Q: The target is a protease inhibitor I42 family protein from Chitinophaga: MDTIVKTIKTGSSVPVILPGMGTAGFQWFHSTENGHCIEIKPYDYTQDSIVRDAGTSNDEVFMITGVLPGHARVTFEQRRVWEKDGQIINTQTFDITVTQ

The starting binder is a nanobody, numbered sequentially along its chain: QVQLVETGGGLVQTGGSLRLSCKASGRTFSPIIMGWFRQAPGKERDFVAKINFILDYPTYADSVKGRFTISRDNASNMVYLLMNNLKPEDTAVYYCAALVLPKDPGRPTKLKQYWGQGTQVTVSS

Modelled complex:
């Protein structure tokens, strides 16, 4: 999959909406290189029908917020929750540049 | 504020085609998902199709897969729903919807949902 490149200012956010397969036991996990410049949090969308009602599994939403100027790489990997060495079935990478 | 305006509804015979359009307008916004829902008389509003603007990835309800196609035009802030092989059960008011992150630096990161007023699609036997 192609790496998505985003530039954001400190204090600004970019939403990441990833296709869900939670009914099949899959979840998106993330890891970050140089994570000091960003913050990543799950987004609570229980009242947003566009996100909630799509398909047979709810999409997973994360909010990436710029904290300090810098560059970070975030990798999201979709795998089964109960398998510590489970097969990764999807990967999405973001290159985030945070500016002042 | 974002405004969504649907066009392209109308009356069509079974087996026919229609293309719905949704124009999103407003001061400084970036949609992250846009999509279509429909509501038939006496029924709840049902999901039809959506497109993820970040991943460029469409999702469809099972009842319309293979018949409907959602697409977008970033230059004009337009989203389209091409409806082929229409059936009487597709009769409904079709609503465009958008999920948007408002441009408000340093403020809460709450996504906002906007809806159009709807356009009627009627499929006759």
């Amino acid at each position: 999959m192609d790496t998505i490149v985003k530039t954001i200012k400190t204090g600004s956010s970019v939403p990441v909406i990833l296709p869900g397969m939670g009914t099949a036991g899959f979840q998106w996990f993330h890891s970050t290189e140089n994570g000091h410049c960003i913050e990543i949090k799950p987004y609570d969308y229980t009242q947003d029908s566009i996100v909630r009602d799509a398909g047979t599994s709810n999409d997973e939403v994360f909010m990436i917020t710029g904290v300090l100027p810098g560059h970070a790489r975030v990798t999201f990997e979709q795998r089964r929750v109960w398998e510590k060495d489970g097969q990764i079935i999807n990967t999405q990478t973001f290159d985030i540049t945070v500016t002042q | 504020q974002v405004q969504l305006v649907e066009t392209g509804g109308g009356l069509v015979q079974t087996g026919g085609s229609l293309r719905l359009s949704c124009k999103a307008s407003g001061r400084t916004f970036s949609p992250i998902i846009m999509g279509w829902f429909r509501q038939a008389p006496g029924k709840e509003r049902d999901f039809v199709a959506k497109i993820n603007f970040i991943l460029d990835y469409p999702t469809y309800a099972d009842s319309v897969k293979g018949r409907f196609t959602i697409s977008r035009d970033n230059a004009s802030n337009m989203v389209y729903l091409l409806m082929n092989n229409l059936k009487p059960e597709d009769t409904a008011v079709y609503y465009c919807a958008a999920l948007v992150l408002p441009k408000d630096p340093g403020r809460p990161t709450k996504l906002k949902q906007y809806w159009g007023q709807g356009t009627q699609v009627t499929v006759s036997s």

A: The structures and binding effects here may be plausible, but all are computed rather than measured.

Q: Is the binder's I32Q variant a weaker or stronger partner for the target?

A: Much weaker, the predictions suggest. I32, in CDR1, rests against the target's P15 and I17, and with glutamine there the binder has no reliable placement. The starting interface may depend on that nonpolar contact, though this is only an inference. The starting design remains the current lead.

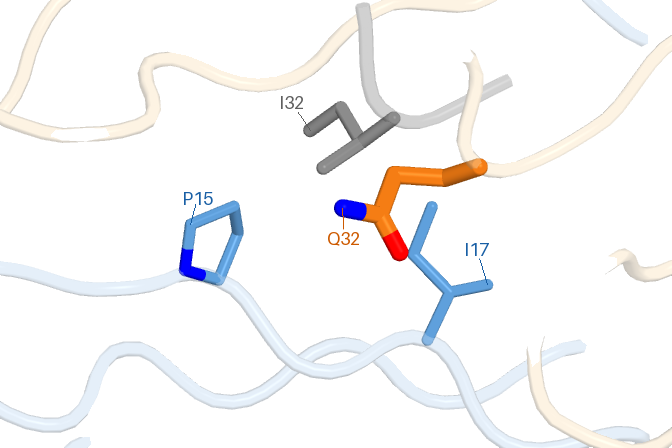
I32Q beside the target's P15 and I17, with the old side chain gray, the new one orange and target residues blue. The close-ups each come from a single predicted structure, whose polar contacts are dashed; the text counts only contacts that most of the models share.

Q: Would K110Y strengthen the binder's grip?

A: No, predicted binding stays roughly where it was. Lysine and tyrosine alike only graze the target's Y43 from this CDR3 position, so the ring adds little. The binder's Q113 stops packing against the target's I50, at no evident cost. The edit is not kept.

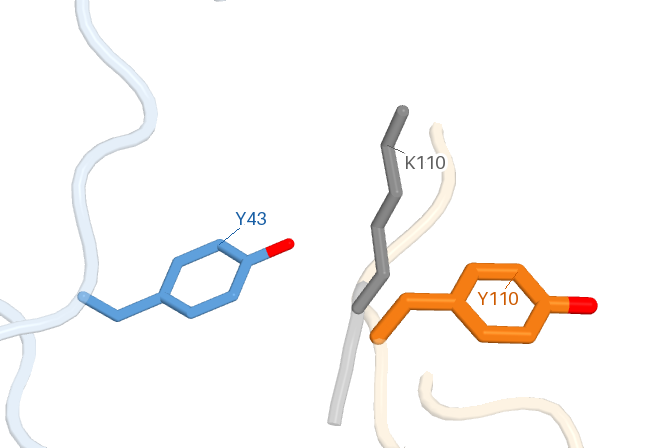
K110Y with the target's Y43.

Q: If we make L99F/L101V, do we lose affinity?

A: Yes, predicted affinity falls, and the pair is dropped. In CDR3, L99 lies against the target's I50, while L101 covers its S13, P15 and M63. The variant cannot be placed with confidence. A ring at 99 might crowd the interface, or the shorter valine might leave a gap, but the effects can't be separated.

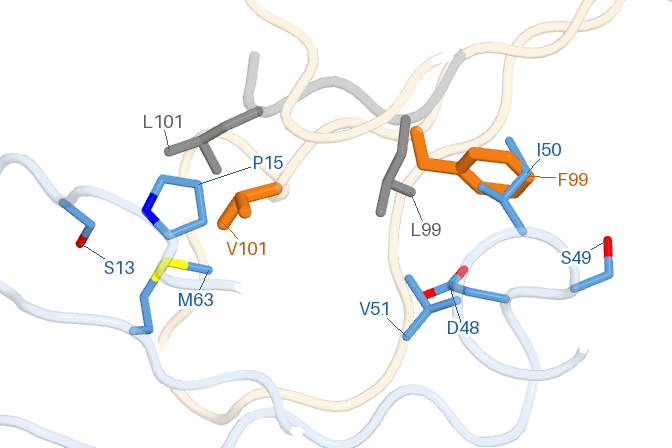
L99F/L101V laid onto the earlier design's pose, near the target's S13, P15, I50 and M63.

Q: Is P105T/T109V a stronger or weaker binder than the current lead?

A: Neither, it is predicted to be about on par and is set aside. CDR3 position 105 makes no lasting target contact either way. Valine at 109 resembles threonine in shape and meets the same target residues, S13 and M63, suggesting the hydroxyl is dispensable. The binder's L99 also reaches the target's V51.

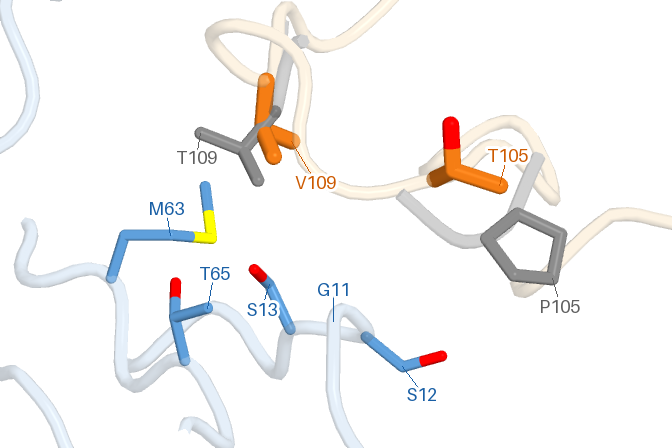
P105T/T109V with the target's S13 and M63.

Q: Does K110Y/K112E make a weaker or stronger partner?

A: Weaker, it appears from the modelling, which yields no dependable pose. In the current lead, K110 skims the target's Y43 and its CDR3 neighbor K112 has no stable contact. K110Y alone changes little, which points to K112E or the combination, but the contacts don't explain the loss. Neither is kept.

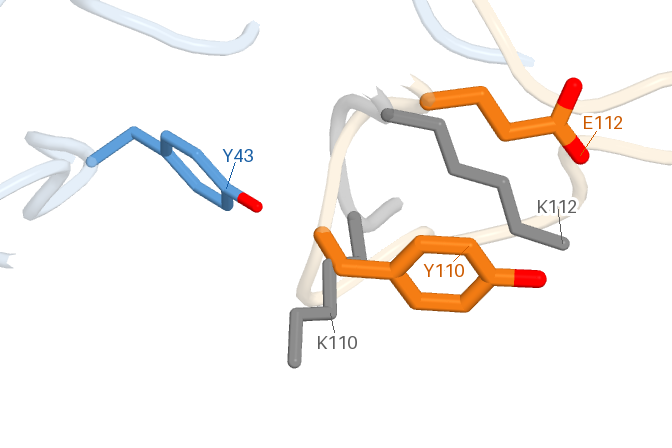
K110Y/K112E with the target's Y43.

Q: Would L101F/Q113D tighten the grip?

A: Yes, it strengthens predicted binding and becomes the current lead. F101 keeps leucine's contacts with the target's P15 and M63, though not S13. Q113, also in CDR3, hydrogen-bonds to the backbone of the target's S49 and I50. Its replacement, D113, bonds to S49 and the backbone of I50 and V51, and packs against S49 and V51. A short carboxylate plausibly suits the start of this helix, where backbone NH groups need partners.

The pose shifts too: the binder's K50 gains hydrogen bonds to the backbone of the target's R52 and A54, and its L99 meets V51. Neither edit can take sole credit.

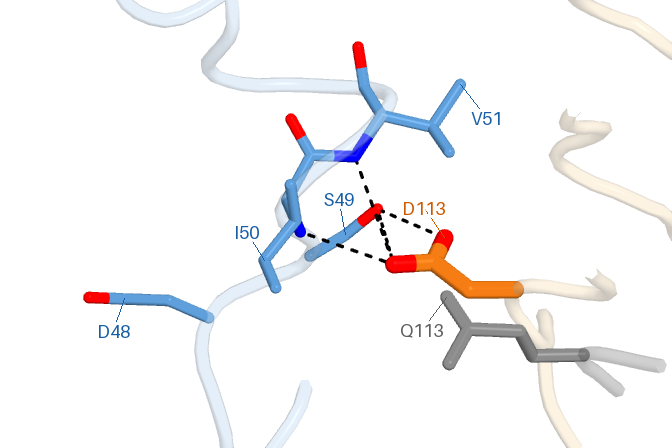
Q113D with the target's S49, I50 and V51.

Q: If we make L55F/A98P, does affinity drop?

A: Yes, predicted affinity falls sharply, so both are discarded. L55, in CDR2, nestles against the target's L18, P19 and Q92, while A98, in CDR3, just brushes its V51. No convincing complex emerges for the variant. Phenylalanine may fit poorly, or proline may distort the base of CDR3.

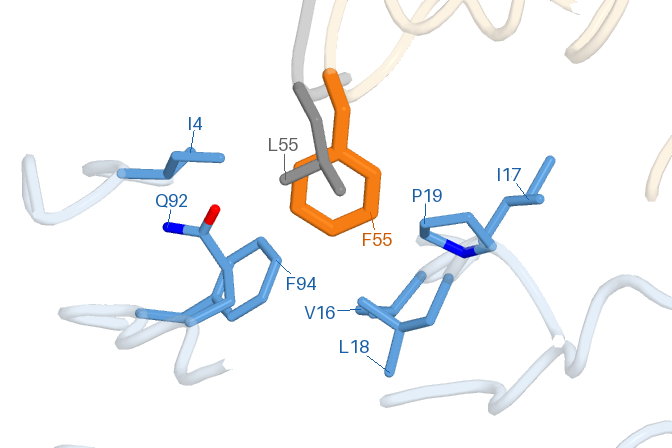
L55F with the target's L18, P19 and Q92.

Q: Is L55F/K110N stronger or weaker than the current lead?

A: Far weaker in the prediction, again with an uncertain pose, and it is not kept. The binder's K110 only grazes the target's Y43 and T46, whereas L55 sits firmly against L18, P19 and Q92. Suspicion falls on the recurring L55F, although it is not isolated.

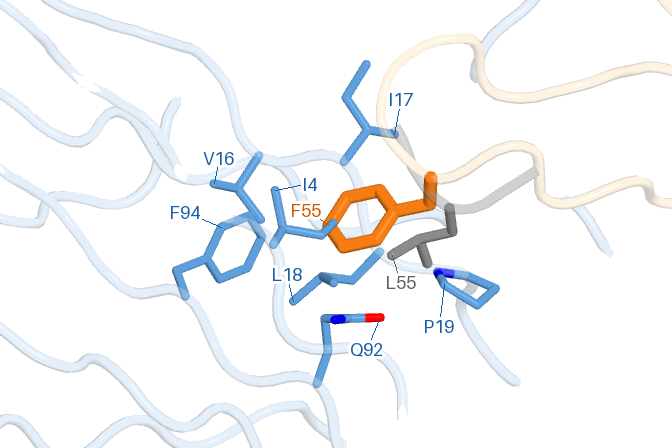
L55F near the target's L18, P19 and Q92.

Q: Is L55F/T59L a weaker or stronger partner?

A: It is modelled as weaker, so the current lead stands. F55 retains the target's P19 and Q92 but loses L18, hinting that a flat ring fits less well than branched leucine. At CDR2 position 59, leucine turns threonine's faint touch on the target's G55 into packing, and the binder's F101 reaches S13, but these gains don't compensate.

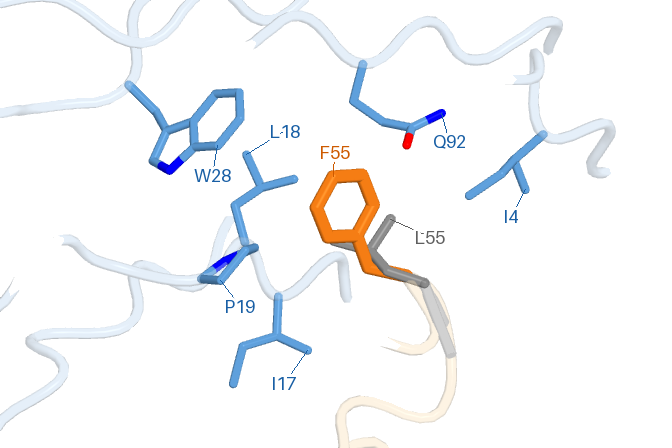
L55F among the target's L18, P19 and Q92.

Q: Would V100A/K112E strengthen the binder's hold?

A: Yes, the predicted hold is stronger, and this becomes the current lead. Neither CDR3 position has a lasting target contact, before or after. Elsewhere, the binder's K50 gains a hydrogen bond to the target's T56, and its T59 settles against G55. The effect may be indirect, through loop shape or charge. K112E also appears in an earlier, unfavorable pair, so its value may depend on context.

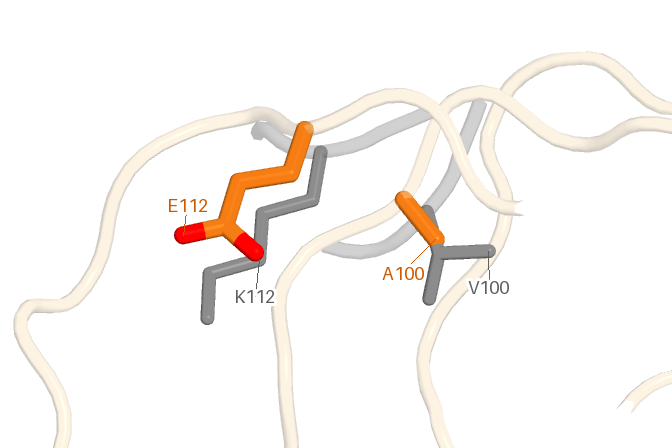
V100A/K112E, with no target residue close enough to be drawn.

Q: If we make I54V/L111F, do we lose affinity?

A: Yes, a great deal of predicted affinity, and the pair is dropped. In CDR2, V54 keeps isoleucine's contacts with the target's V16 and F94 and adds I17. In CDR3, F111 keeps leucine's backbone hydrogen bond to the target's Y43 and its packing on Y43, Y45 and V61, and adds P15. The binder's L55 loses the target's L18, but the contacts hardly explain so large a decline.

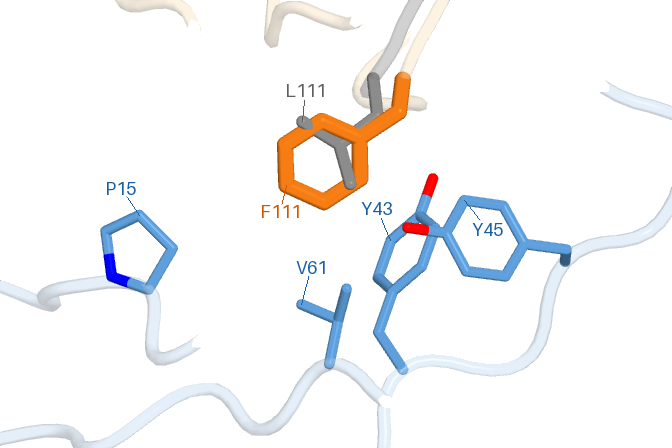
L111F with the target's P15, Y43, Y45 and V61.

Q: Is I54L/L99I stronger or weaker than the current lead?

A: Weaker, by prediction, so neither is kept. L54 still meets the target's V16 and F94 and adds I4, while I99 touches V51 and R52 just as leucine does. However, the binder's I33 and D113 lose packing and a backbone hydrogen bond, respectively, with the target's V51, and its K50 loses the bond to T56. The changed branching may unsettle the fit around the helix.

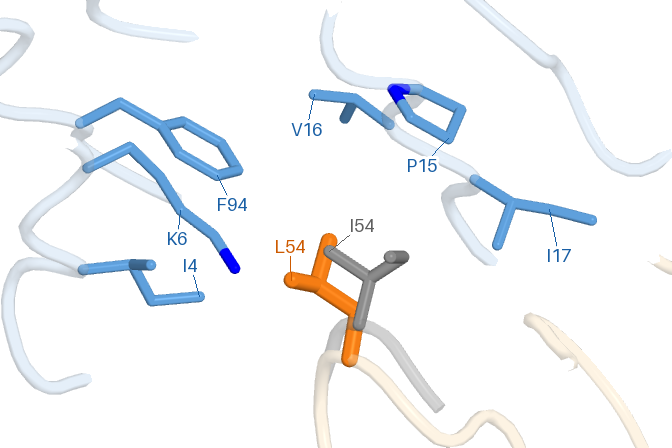
I54L with the target's I4, V16 and F94.

Q: Is I54D a weaker or stronger partner?

A: Stronger, the modelling suggests, making it the current lead. Aspartate gives up isoleucine's packing on the target's V16 and F94, touches I4 instead, and forms a salt bridge with K6. This lone edit suggests that pairing with the nearby lysine is worth more than the nonpolar contact. The binder's L55 also gains the target's I4, and its L111 trades V61 for P15.

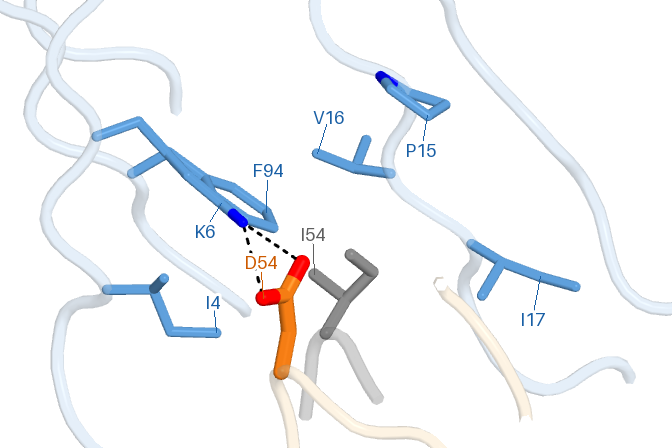
I54D with the target's I4, K6, V16 and F94.

Q: Would I32Q/D54E strengthen the grip?

A: No, it weakens the predicted grip and is set aside. E54 preserves the I4 contact and the salt bridge to the target's K6, while Q32 keeps I17 but loses P15. The binder's L55 loses I4, its L111 swaps P15 for V61, and its Y57 picks up M1. Thinner coverage of P15 or glutamate's extra length could be responsible.

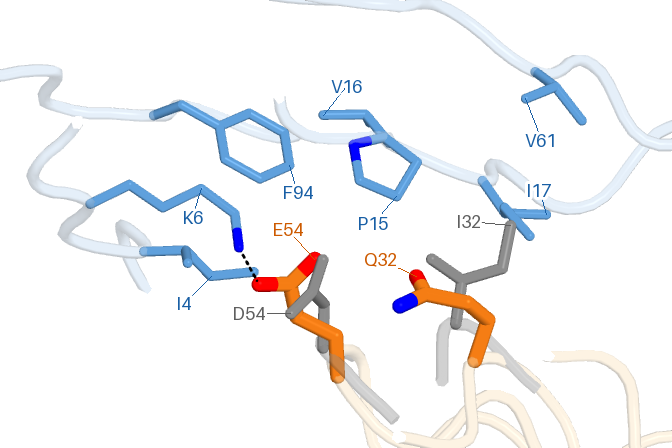
I32Q/D54E with the target's I4, K6, P15 and I17.

Q: If we make P31V/I32Q, does affinity fall?

A: No, we gain predicted affinity, and this becomes the current lead. CDR1 position 31 makes no persistent target contact with either residue, and Q32 covers the target's P15 and I17 as isoleucine does. The binder's D54 and L55 both let go of the target's I4. Removing proline may let the loop seat glutamine better, but the rest of the binder also differs from the earlier I32Q designs, so the cause is uncertain.

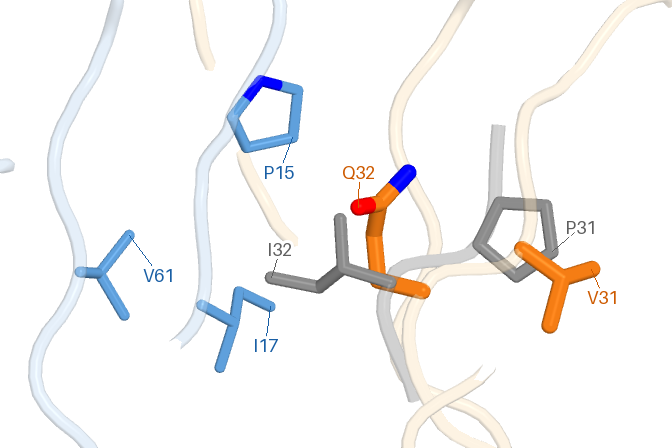
P31V/I32Q with the target's P15 and I17.

Q: Is D56G/P102I stronger or weaker than the current lead?

A: Neither, it is predicted to be about level and is not adopted. Position 56, in CDR2, and 102, in CDR3, have no regular target contact before or after. The binder's T59 gains packing on the target's G55, and its T109 a hydrogen bond to the S13 backbone. Meanwhile, its K50 loses a salt bridge to D59, and its F101 leaves S13 and M63. These changes may cancel out.

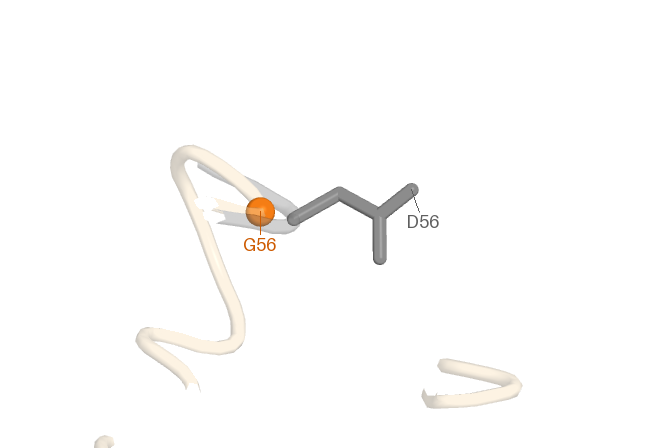
D56G, with no target residue near enough to be drawn.

Q: Is K103T a weaker or stronger partner?

A: Apparently neither, in the prediction, so the current lead stays. Neither side chain at this CDR3 position engages the target consistently. The binder's F101 loses the target's S13 and M63, while its T109 packs against S13 and hydrogen-bonds to that residue's backbone, perhaps making up the difference.

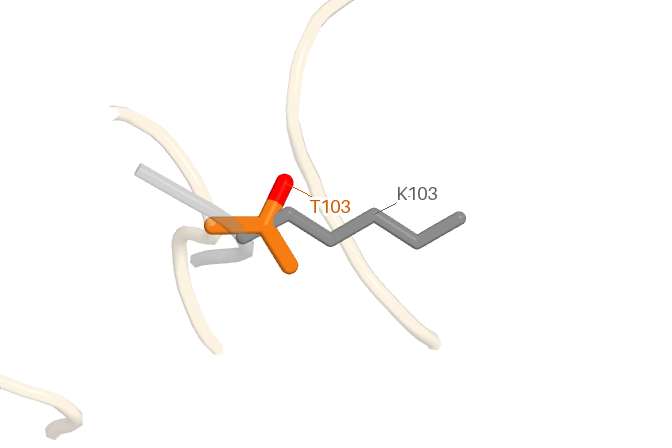
K103T, with no target residue within drawing range.

Q: Which design is best overall?

A: The one carrying P31V/I32Q/I54D/V100A/L101F/K112E/Q113D, which has a confidently modelled interface and is predicted to bind far better than the start: QVQLVETGGGLVQTGGSLRLSCKASGRTFSVQIMGWFRQAPGKERDFVAKINFDLDYPTYADSVKGRFTISRDNASNMVYLLMNNLKPEDTAVYYCAALAFPKDPGRPTKLEDYWGQGTQVTVSS

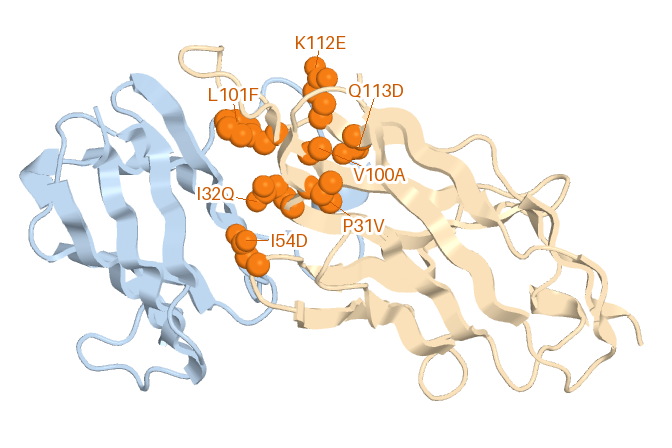
The whole final complex, with the target pale blue, the binder pale orange and side chains that differ from the start as orange spheres.

Q: What does this target want from a binder?

A: The predictions favor nonpolar packing with well-placed polar anchors. At the target's helix around I50 and V51, they favor the binder's I33, F37, L99 and W115 for packing, with a short acid at 113 bonding to S49 and the helix backbone. The binder's K50 supplies a positive charge for the target's D59 and hydrogen bonds to the backbone of V51, R52 and A54.

Along the target's strands, they favor aspartate at binder position 54 facing K6, leucine at 55 against P19 and Q92, and N52 bonding to the I17 backbone. The target's P15 is covered by the binder's F101, which also meets M63, by L111, which also holds Y43, and by position 32, which also meets I17.

Glutamine at 32 is favored only in the design that also has V31. Phenylalanine at 55, 99 or 111 looks best avoided, though each appears only in paired edits. Changes at binder positions 56, 102, 103, 105, 109 and 110 bring no predicted gain, and extra contacts alone are no assurance of tighter predicted binding.